The target is quercetin 2,3-dioxygenase from Thermaceae.

Target sequence: MGAYTRAMNVFPEWFKAFRHVTLWPGMDMPVLSGQGGQIGFGHVSEDTEVPEHAHSGQWGVVLEGRVEFVIGGERRVYTKGDYYHIPAGVPHSARLAAGTAFIDVWEGRRFSEESMK

Starting nanobody, numbered sequentially along the chain: QLQLVESGGGLVQAGGSMRLSCAASGFTRSPSMGWHRQAPGKQRELVAKIYFDLTTYDDSVKGRFTISRDNTKNTVYLQMNSLKVEDTAVYYCAAKVFEDYKAYYYWGQGTQVTVSS

The two are predicted to dock like this:
């Protein structure tokens, strides 16, 4: 009993104190910025789809739920514990099930200082 | 043109069972799909949803209703067991489709489910 029943968002509440970006319309995500990269902590509350795009290198891991990526034309479904690497400039798209949580890491400054809130 | 056609509704006694079907046509991929219902004088509400292999149920139907999908027929089903008078409603099949980060719902015309005591 206890914490086991509350697993809506895997991230601790104090993550909300981090600065955040709008990863896509309606999706605000806490982000930490460091030298050489940025780390985002994402959780989606509804099924969503991300259109094909490209940017600097990206690595990530699924903590809960389902993500279908198409990376460079290859389709694969990622679940809890699965990680992915999207090399810089590689086109990719995604479909995410509600309740999915993930950590993404981007090479360089993926999100401008002006877009950080 | 994208179409959703519900079937299987009708009159059933309380405690009985009924299976609804939703045939989807014109969709090029398997979207998030679900069943909503609207009782007289009430707002339309989500009953059950399926995306990938993940399902979500309204609390009032958990343990009694099961949503499933047959991808070979592009058809989604709602198995309704242990029906109650309060389950009486028009049941609508819905598909959630994304265009440029915006979600659009496509709806069937509805099928009446009437549960008599």
């Amino acid at each position: 009993m206890g914490a086991y029943t509350r697993a809506m968002n895997v991230f601790p509440e104090w993550f909300k104190a981090f600065r955040h970006v709008t990863l896509w319309p309606g999706m605000d995500m806490p982000v930490l910025s460091g030298q050489g990269g940025q780390i985002g902590f994402g959780h989606v509350s509804e099924d969503t789809e991300v259109p094909e795009h490209a940017h600097s290198g990206q690595w990530g891991v699924v903590l809960e739920g389902r993500v279908e990526f198409v990376i460079g034309g290859e389709r694969r479904v990622y679940t809890k514990g699965d990680y992915y690497h999207i090399p810089a400039g590689v086109p990719h798209s995604a479909r995410l099930a509600a309740g999915t949580a993930f950590i993404d890491v981007w090479e360089g400054r993926r999100f401008s200082e002006e877009s950080m809130k | 043109q994208l179409q959703l056609v519900e079937s299987g509704g009708g009159l059933v006694q309380a405690g009985g069972s009924m299976r609804l079907s939703c045939a989807a046509s014109g969709f090029t991929r398997s979207p998030s799909m679900g069943w909503h219902r609207q009782a007289p004088g009430k707002q339309r509400e989500l009953v059950a949803k399926i995306y990938f292999d993940l399902t979500t149920y309204d609390d009032s139907v958990k343990g009694r209703f099961t949503i499933s999908r047959d991808n070979t027929k592009n058809t989604v089903y709602l198995q309704m067991n242990s029906l109650k008078v309060e389950d009486t409603a028009v049941y609508y099949c819905a598909a959630k489709v994304f265009e440029d980060y915006k979600a659009y719902y496509y709806w069937g015309q509805g099928t009446q489910v009437t549960v008599s005591s």

All structures and binding changes described here are computed predictions, not experimental observations.

The first mutant carries K49->D in the binder's CDR2, where K49 forms a salt bridge with target D47. In the prediction, K49->D seems to diminish affinity greatly. The mutant cannot be placed reliably on the target, probably because an attractive charge pair becomes two repelling carboxylates. The starting design remains the parent, the best design so far and the basis for the next mutant.

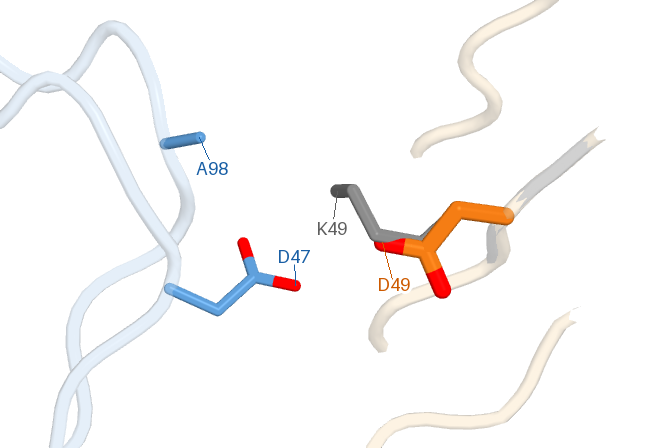
K49->D on the parent's pose, with the old side chain gray, the new one orange, and target D47 and A98 blue. Throughout, dashed lines are the polar contacts of just the one model drawn; a bond that most other predictions lack is treated as absent in the text.

Next comes Y51->F/F98->Y/K102->E. Binder Y51, in CDR2, rests against target D47, R95, L96 and A97 and hydrogen-bonds to E49 and R95. In CDR3, F98 lies along target D47, T48 and E49, while binder K102 has no stable partner. Under these substitutions, predicted affinity goes down sharply. No dependable pose emerges, and the loss cannot be assigned to any one change.

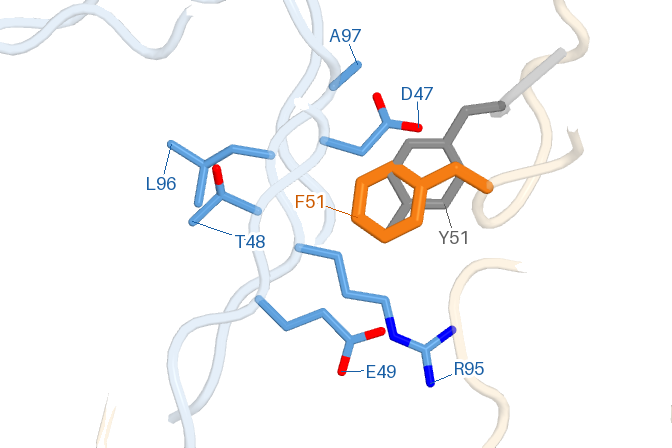
Y51->F among target D47, E49, R95, L96 and A97.

Y51->F/L54->I/E99->R removes the same hydroxyl, reshapes a CDR2 leucine that touches target R66, and reverses a CDR3 charge with no lasting contact. Swapping these in is expected to leave a much weaker binder. Its placement is uncertain, so contacts offer no explanation.

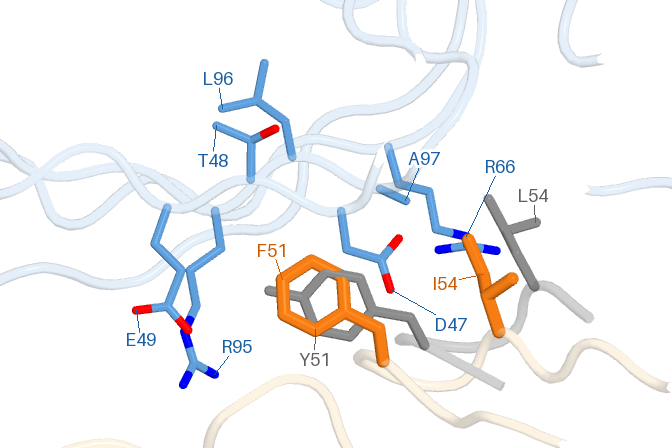
Y51->F and L54->I near target D47, E49, R66 and R95.

R29->K/Y51->E/K96->Y alters all three loops. Besides replacing the ring at binder position 51, it changes CDR1's R29, which pairs with target E49 near R95, and CDR3's K96, which pairs with target E46 and hydrogen-bonds to the D47 backbone. When these are introduced into the parent, modelled binding is greatly weakened. No clear pose is found; losing ring packing and a salt bridge together is a plausible cause.

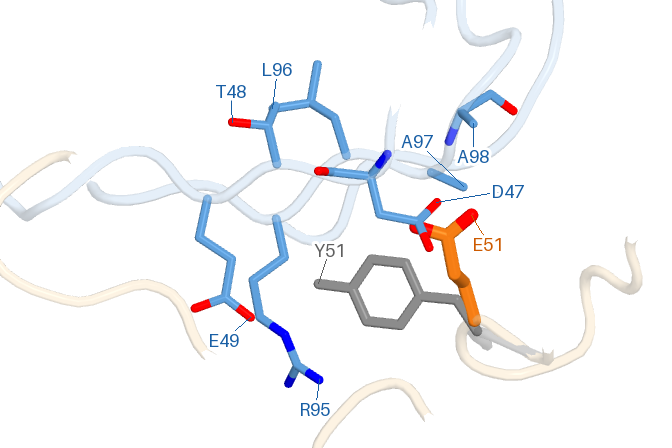
Y51->E on the parent's pose, beside target D47, E49 and R95.

Y51->F/L54->I/K102->E combines the CDR2 changes facing target R95 and R66 with a charge reversal at the binder's unengaged K102. This binder is predicted to be a weaker hit than the parent. The drop is smaller than with E99->R in place of K102->E, but neither mutant has a pose reliable enough to show why.

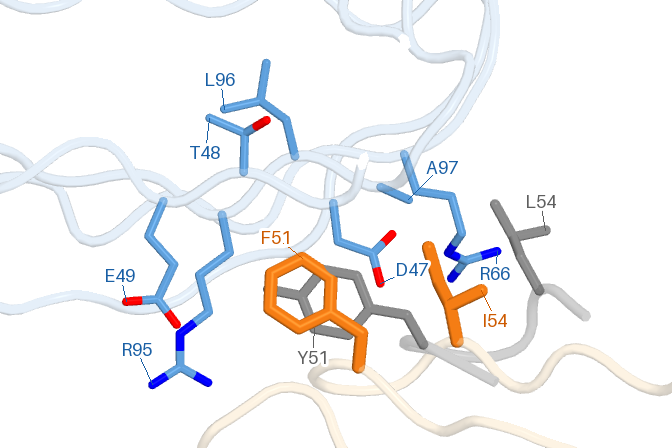
Y51->F and L54->I with target D47, R66, R95 and A97.

In R29->S/Y51->F/D100->G, the binder gives up its salt bridge to target E49, its hydroxyl bonded to target E49 and R95, and a CDR3 aspartate with no regular partner. Under this combination, predicted affinity goes up, and the mutant becomes the parent.

Binder S29 makes no stable contact, F51 keeps the ring's packing, and G100 grazes target E49 and P51. Elsewhere, binder F52 gains contact with target V67, and binder Y105 hydrogen-bonds to target E46. Removing R29 may relieve repulsion from target R95, and glycine may let CDR3 settle without bringing a negative charge toward target E49. No substitution can take sole credit, but the tyrosine's hydrogen bonds appear dispensable in this setting.

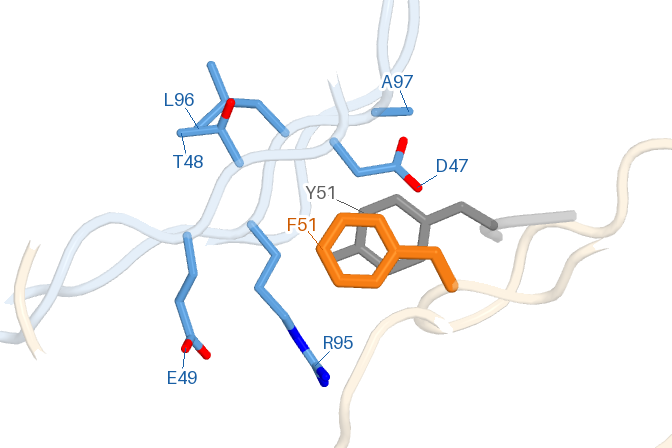
Y51->F beside target D47, R95, L96 and A97.

F52->E replaces a CDR2 ring that lies across target R66, V67, E68, R95 and A97. Swapping it in is predicted to leave a far weaker binder, and no convincing pose remains. Nearby arginines might seem to invite glutamate, but the ring probably uses their long side chains as a packing surface, and target E68 could repel an acid.

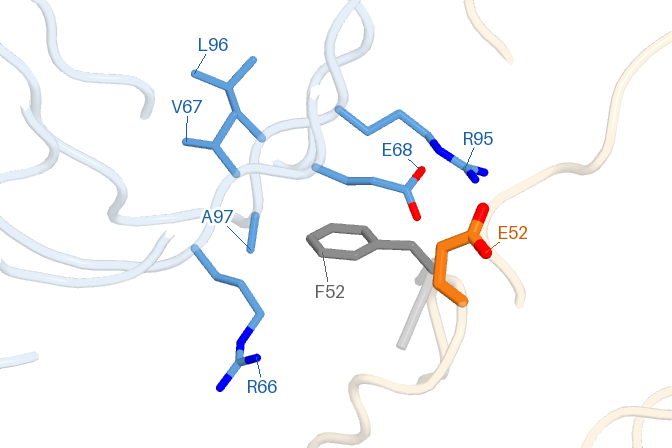
F52->E on the parent's pose, near target R66, V67, E68 and R95.

S32->I/F51->M/F98->A changes three binder residues that press against target D47, with CDR1's S32 also hydrogen-bonding to it. When these enter the parent, computed binding is severely weakened. The binder finds no well-defined position, plausibly because two rings are gone and a bulky nonpolar group replaces a hydroxyl beside a charge.

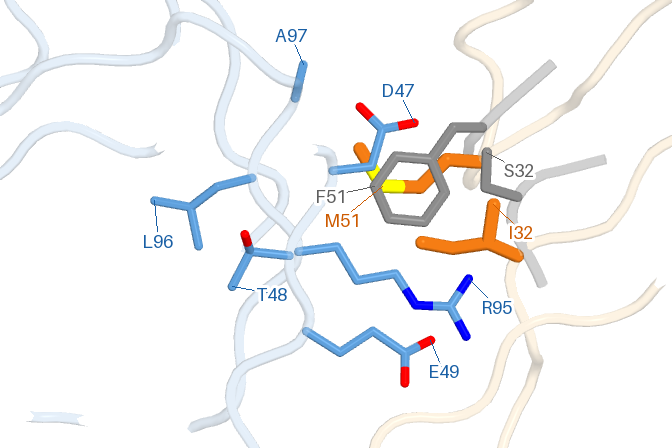
F51->M and S32->I around target D47, T48, E49 and R95.

G100->L adds a side chain where the binder's CDR3 brushes target E49 and P51. The result is a weaker predicted hit than the parent. L100 holds no contact, and binder R69 now sits near the like charge of target R95. Glycine's small size or backbone freedom may suit this loop better.

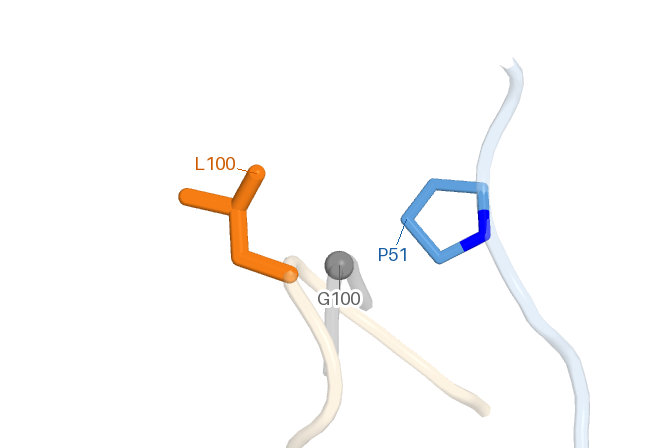
G100->L near target P51.

S29->R/K96->R/G100->D restores two starting residues at positions with little or no contact and enlarges the binder's partner for target E46. In the model, this seems to diminish affinity greatly. Binder R96 keeps the salt bridge and backbone hydrogen bond and adds packing on target E46, while binder D100 is unengaged. Binder F51 now touches target E49, and binder R29 pairs with that glutamate again, close to target R95. Added contacts evidently need not help. Renewed repulsion may contribute, though the effect of K96->R cannot be separated out.

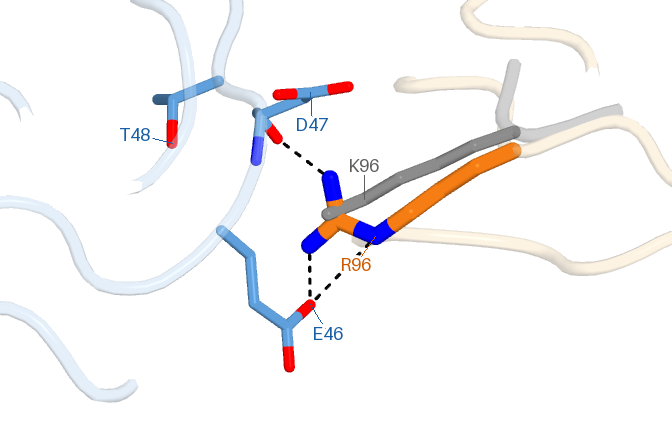
K96->R beside target E46, D47 and T48.

S32->T adds a methyl group to the binder serine that sits against target D47 and hydrogen-bonds to it. Under S32->T, predicted affinity goes down. Threonine only skims D47, binder F98 loses its contact there, and binder Y105 loses its bond to target E46. The site appears too tight for a branched side chain, which also fits the mutant containing S32->I.

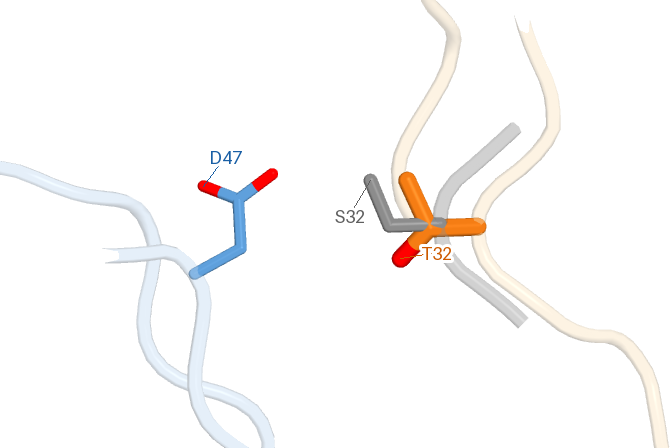
S32->T next to target D47.

G100->D/Y101->P/K102->E rewrites a stretch of CDR3 in which Y101 leans on target W24 and P25, while its neighbours make little or no contact. Swapping in this set is expected to leave a much weaker binder. There is no trustworthy pose. Proline removes the aromatic ring and constrains the backbone, and the added acids may be unwelcome near target E49.

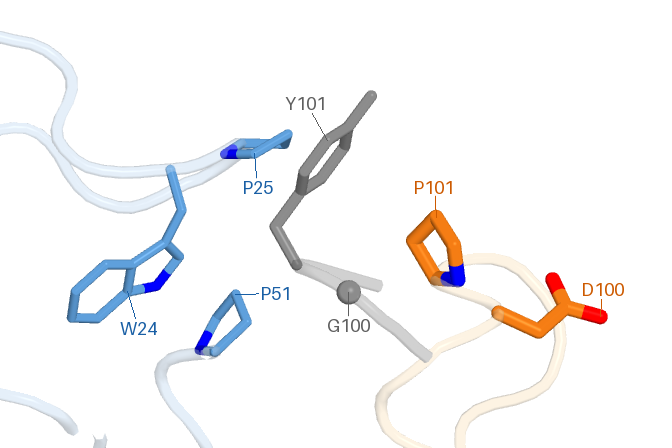
Y101->P and G100->D on the parent's pose, with target W24, P25 and P51.

F98->W enlarges the CDR3 ring lying along target D47, T48 and E49. When it is introduced, predicted binding is improved, and this mutant becomes the parent. W98 covers the same residues, and binder F51 gains contact with target T48. The broader indole probably fits this stretch more fully, showing how even an acidic surface can offer packing to an aromatic ring.

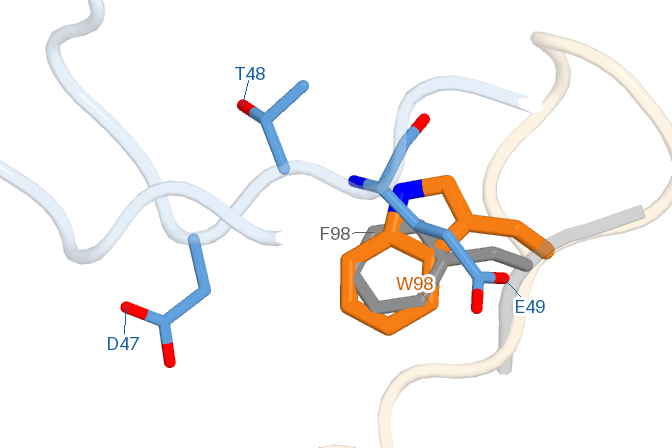
F98->W along target D47, T48 and E49.

T28->I changes a CDR1 residue with no persistent target contact. This binder is predicted to be a comparable hit to the parent. I28 is also unengaged, which likely explains the tolerance, although binder F52 loses a contact with target V77. The substitution is not carried forward.

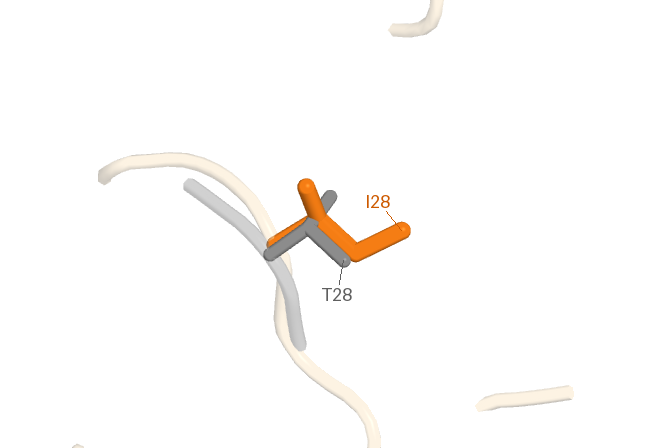
T28->I, with no target residue close enough to draw.

F51->L/F52->R/D53->K recasts CDR2. In the parent, F51 touches target D47, T48, R95 and L96; F52 spans target R66, V67, E68, V77, R95 and A97; and D53 forms a salt bridge with target R66. The set seems to diminish modelled affinity drastically. No reliable pose survives, perhaps because both rings vanish while new positive charges face the target's arginines.

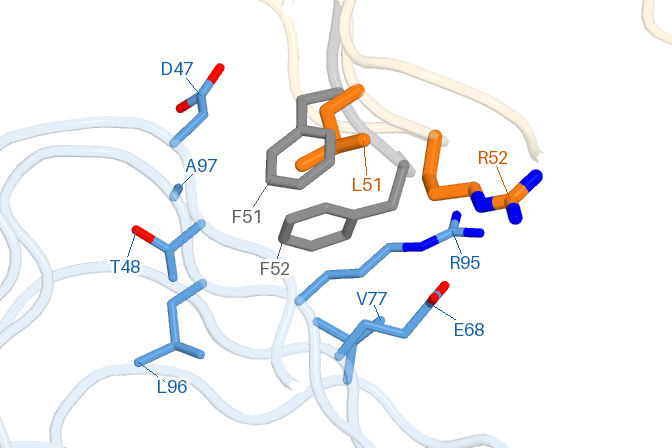
F52->R and F51->L on the parent's pose, near target D47, E68, V77 and R95.

S29->F puts a large ring where the binder's serine lightly touches target E49. Under S29->F, computed affinity falls steeply. F29 finds no steady partner. Binder P31 now meets target R95, but binder S32 loses its hold on target D47, and binder F51 leaves target T48. The bulk probably shifts CDR1 at its neighbours' expense.

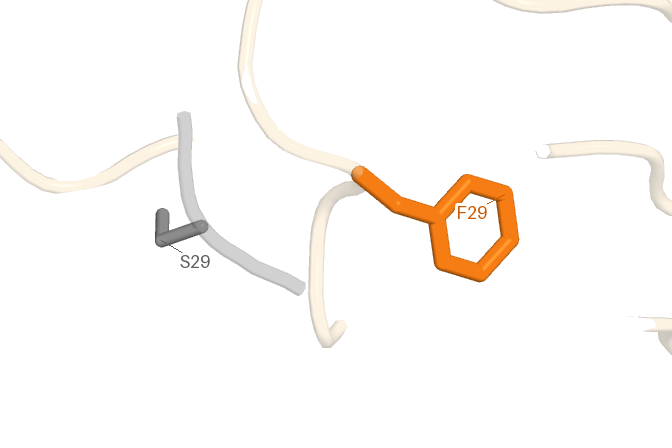
S29->F, with the parent laid onto the mutant's pose and no target residue close enough to draw.

W98->L trades the binder's indole on target D47, T48 and E49 for a smaller aliphatic group. Swapping it in is predicted to leave a far weaker binder, with no settled pose. Since tryptophan also outperforms phenylalanine, this position likely needs a broad, flat surface more than hydrophobicity alone.

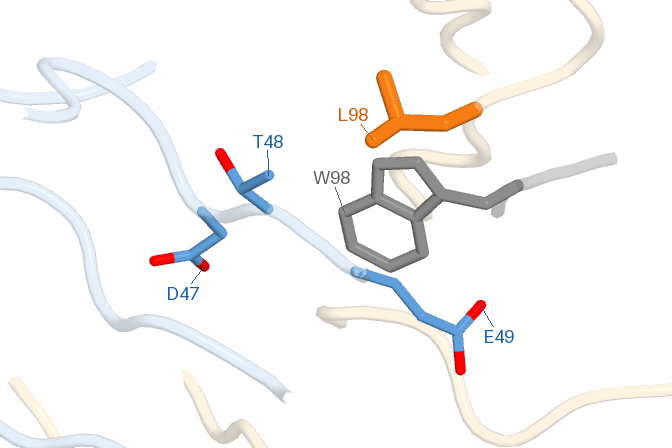
W98->L on the parent's pose, beside target D47, T48 and E49.

F52->R/D53->G/Y101->F removes the binder's ring and acid beside target R66, along with the hydroxyl of binder Y101, which in this parent touches target W24, V50 and P51. When these are introduced, modelled binding is greatly weakened. The placement is unreliable. Lost packing and charge repulsion in CDR2 could suffice, so Y101->F cannot be judged on its own.

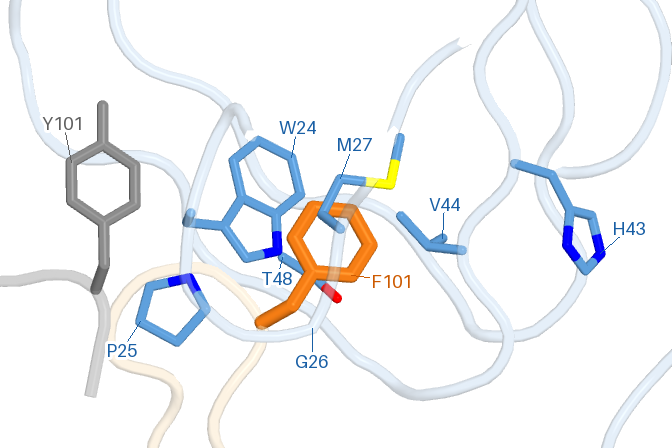
Y101->F on the parent's pose, near target W24, P25, M27 and T48.

Y105->R replaces a CDR3 tyrosine that rests on target Y4 and hydrogen-bonds to target E46. This binder is a weaker predicted hit than the parent. Arginine could in principle pair with E46, yet it makes no lasting contact, suggesting that the rigid ring both packs and positions its hydrogen-bond donor.

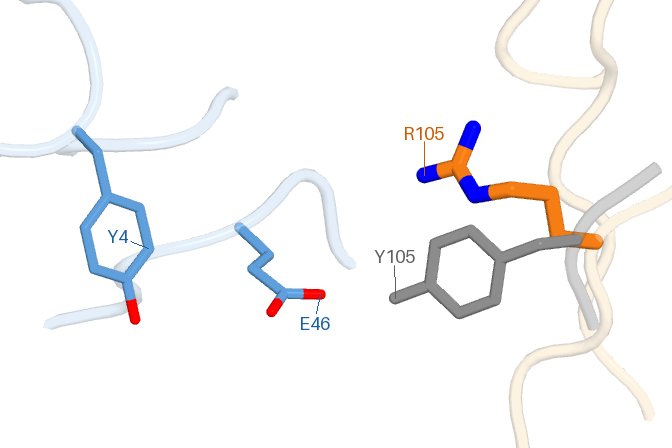
Y105->R near target Y4 and E46.

The best design overall carries R29->S/Y51->F/F98->W/D100->G. It is predicted to bind far better than the starting nanobody, with moderate confidence in the modelled interface.

Final sequence: QLQLVESGGGLVQAGGSMRLSCAASGFTSSPSMGWHRQAPGKQRELVAKIFFDLTTYDDSVKGRFTISRDNTKNTVYLQMNSLKVEDTAVYYCAAKVWEGYKAYYYWGQGTQVTVSS

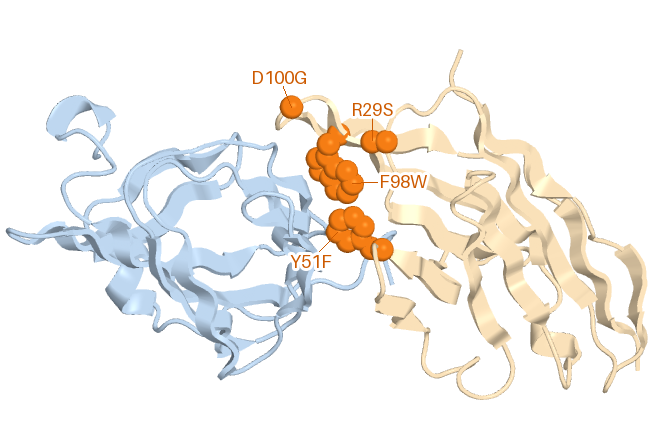
The final complex, with the target pale blue, the binder pale orange, and side chains that differ from the start as orange spheres.

For this target, the predictions favor aromatic packing bordered by complementary charges. Binder F51 and F52 cover the surface around target R95, and W98 lies along target D47 to E49. Binder Y101 reaches target W24, V50 and P51, while binder Y105 engages target Y4 and E46. Single substitutions support the rings at 52, 98 and 105; the evidence at 51 and 101 comes from combinations. The favored design also pairs binder K49 with target D47, binder K96 with target E46, and binder D53 with target R66, though only K49 is tested alone.

Small residues are favored at binder positions 29, 32 and 100, with serine at 32 bonding to target D47, while position 28 tolerates isoleucine. The predictions argue against adding bulk at those small sites, replacing the interface rings with aliphatic or charged groups, and placing acids opposite target D47 or bases opposite target R66 and R95.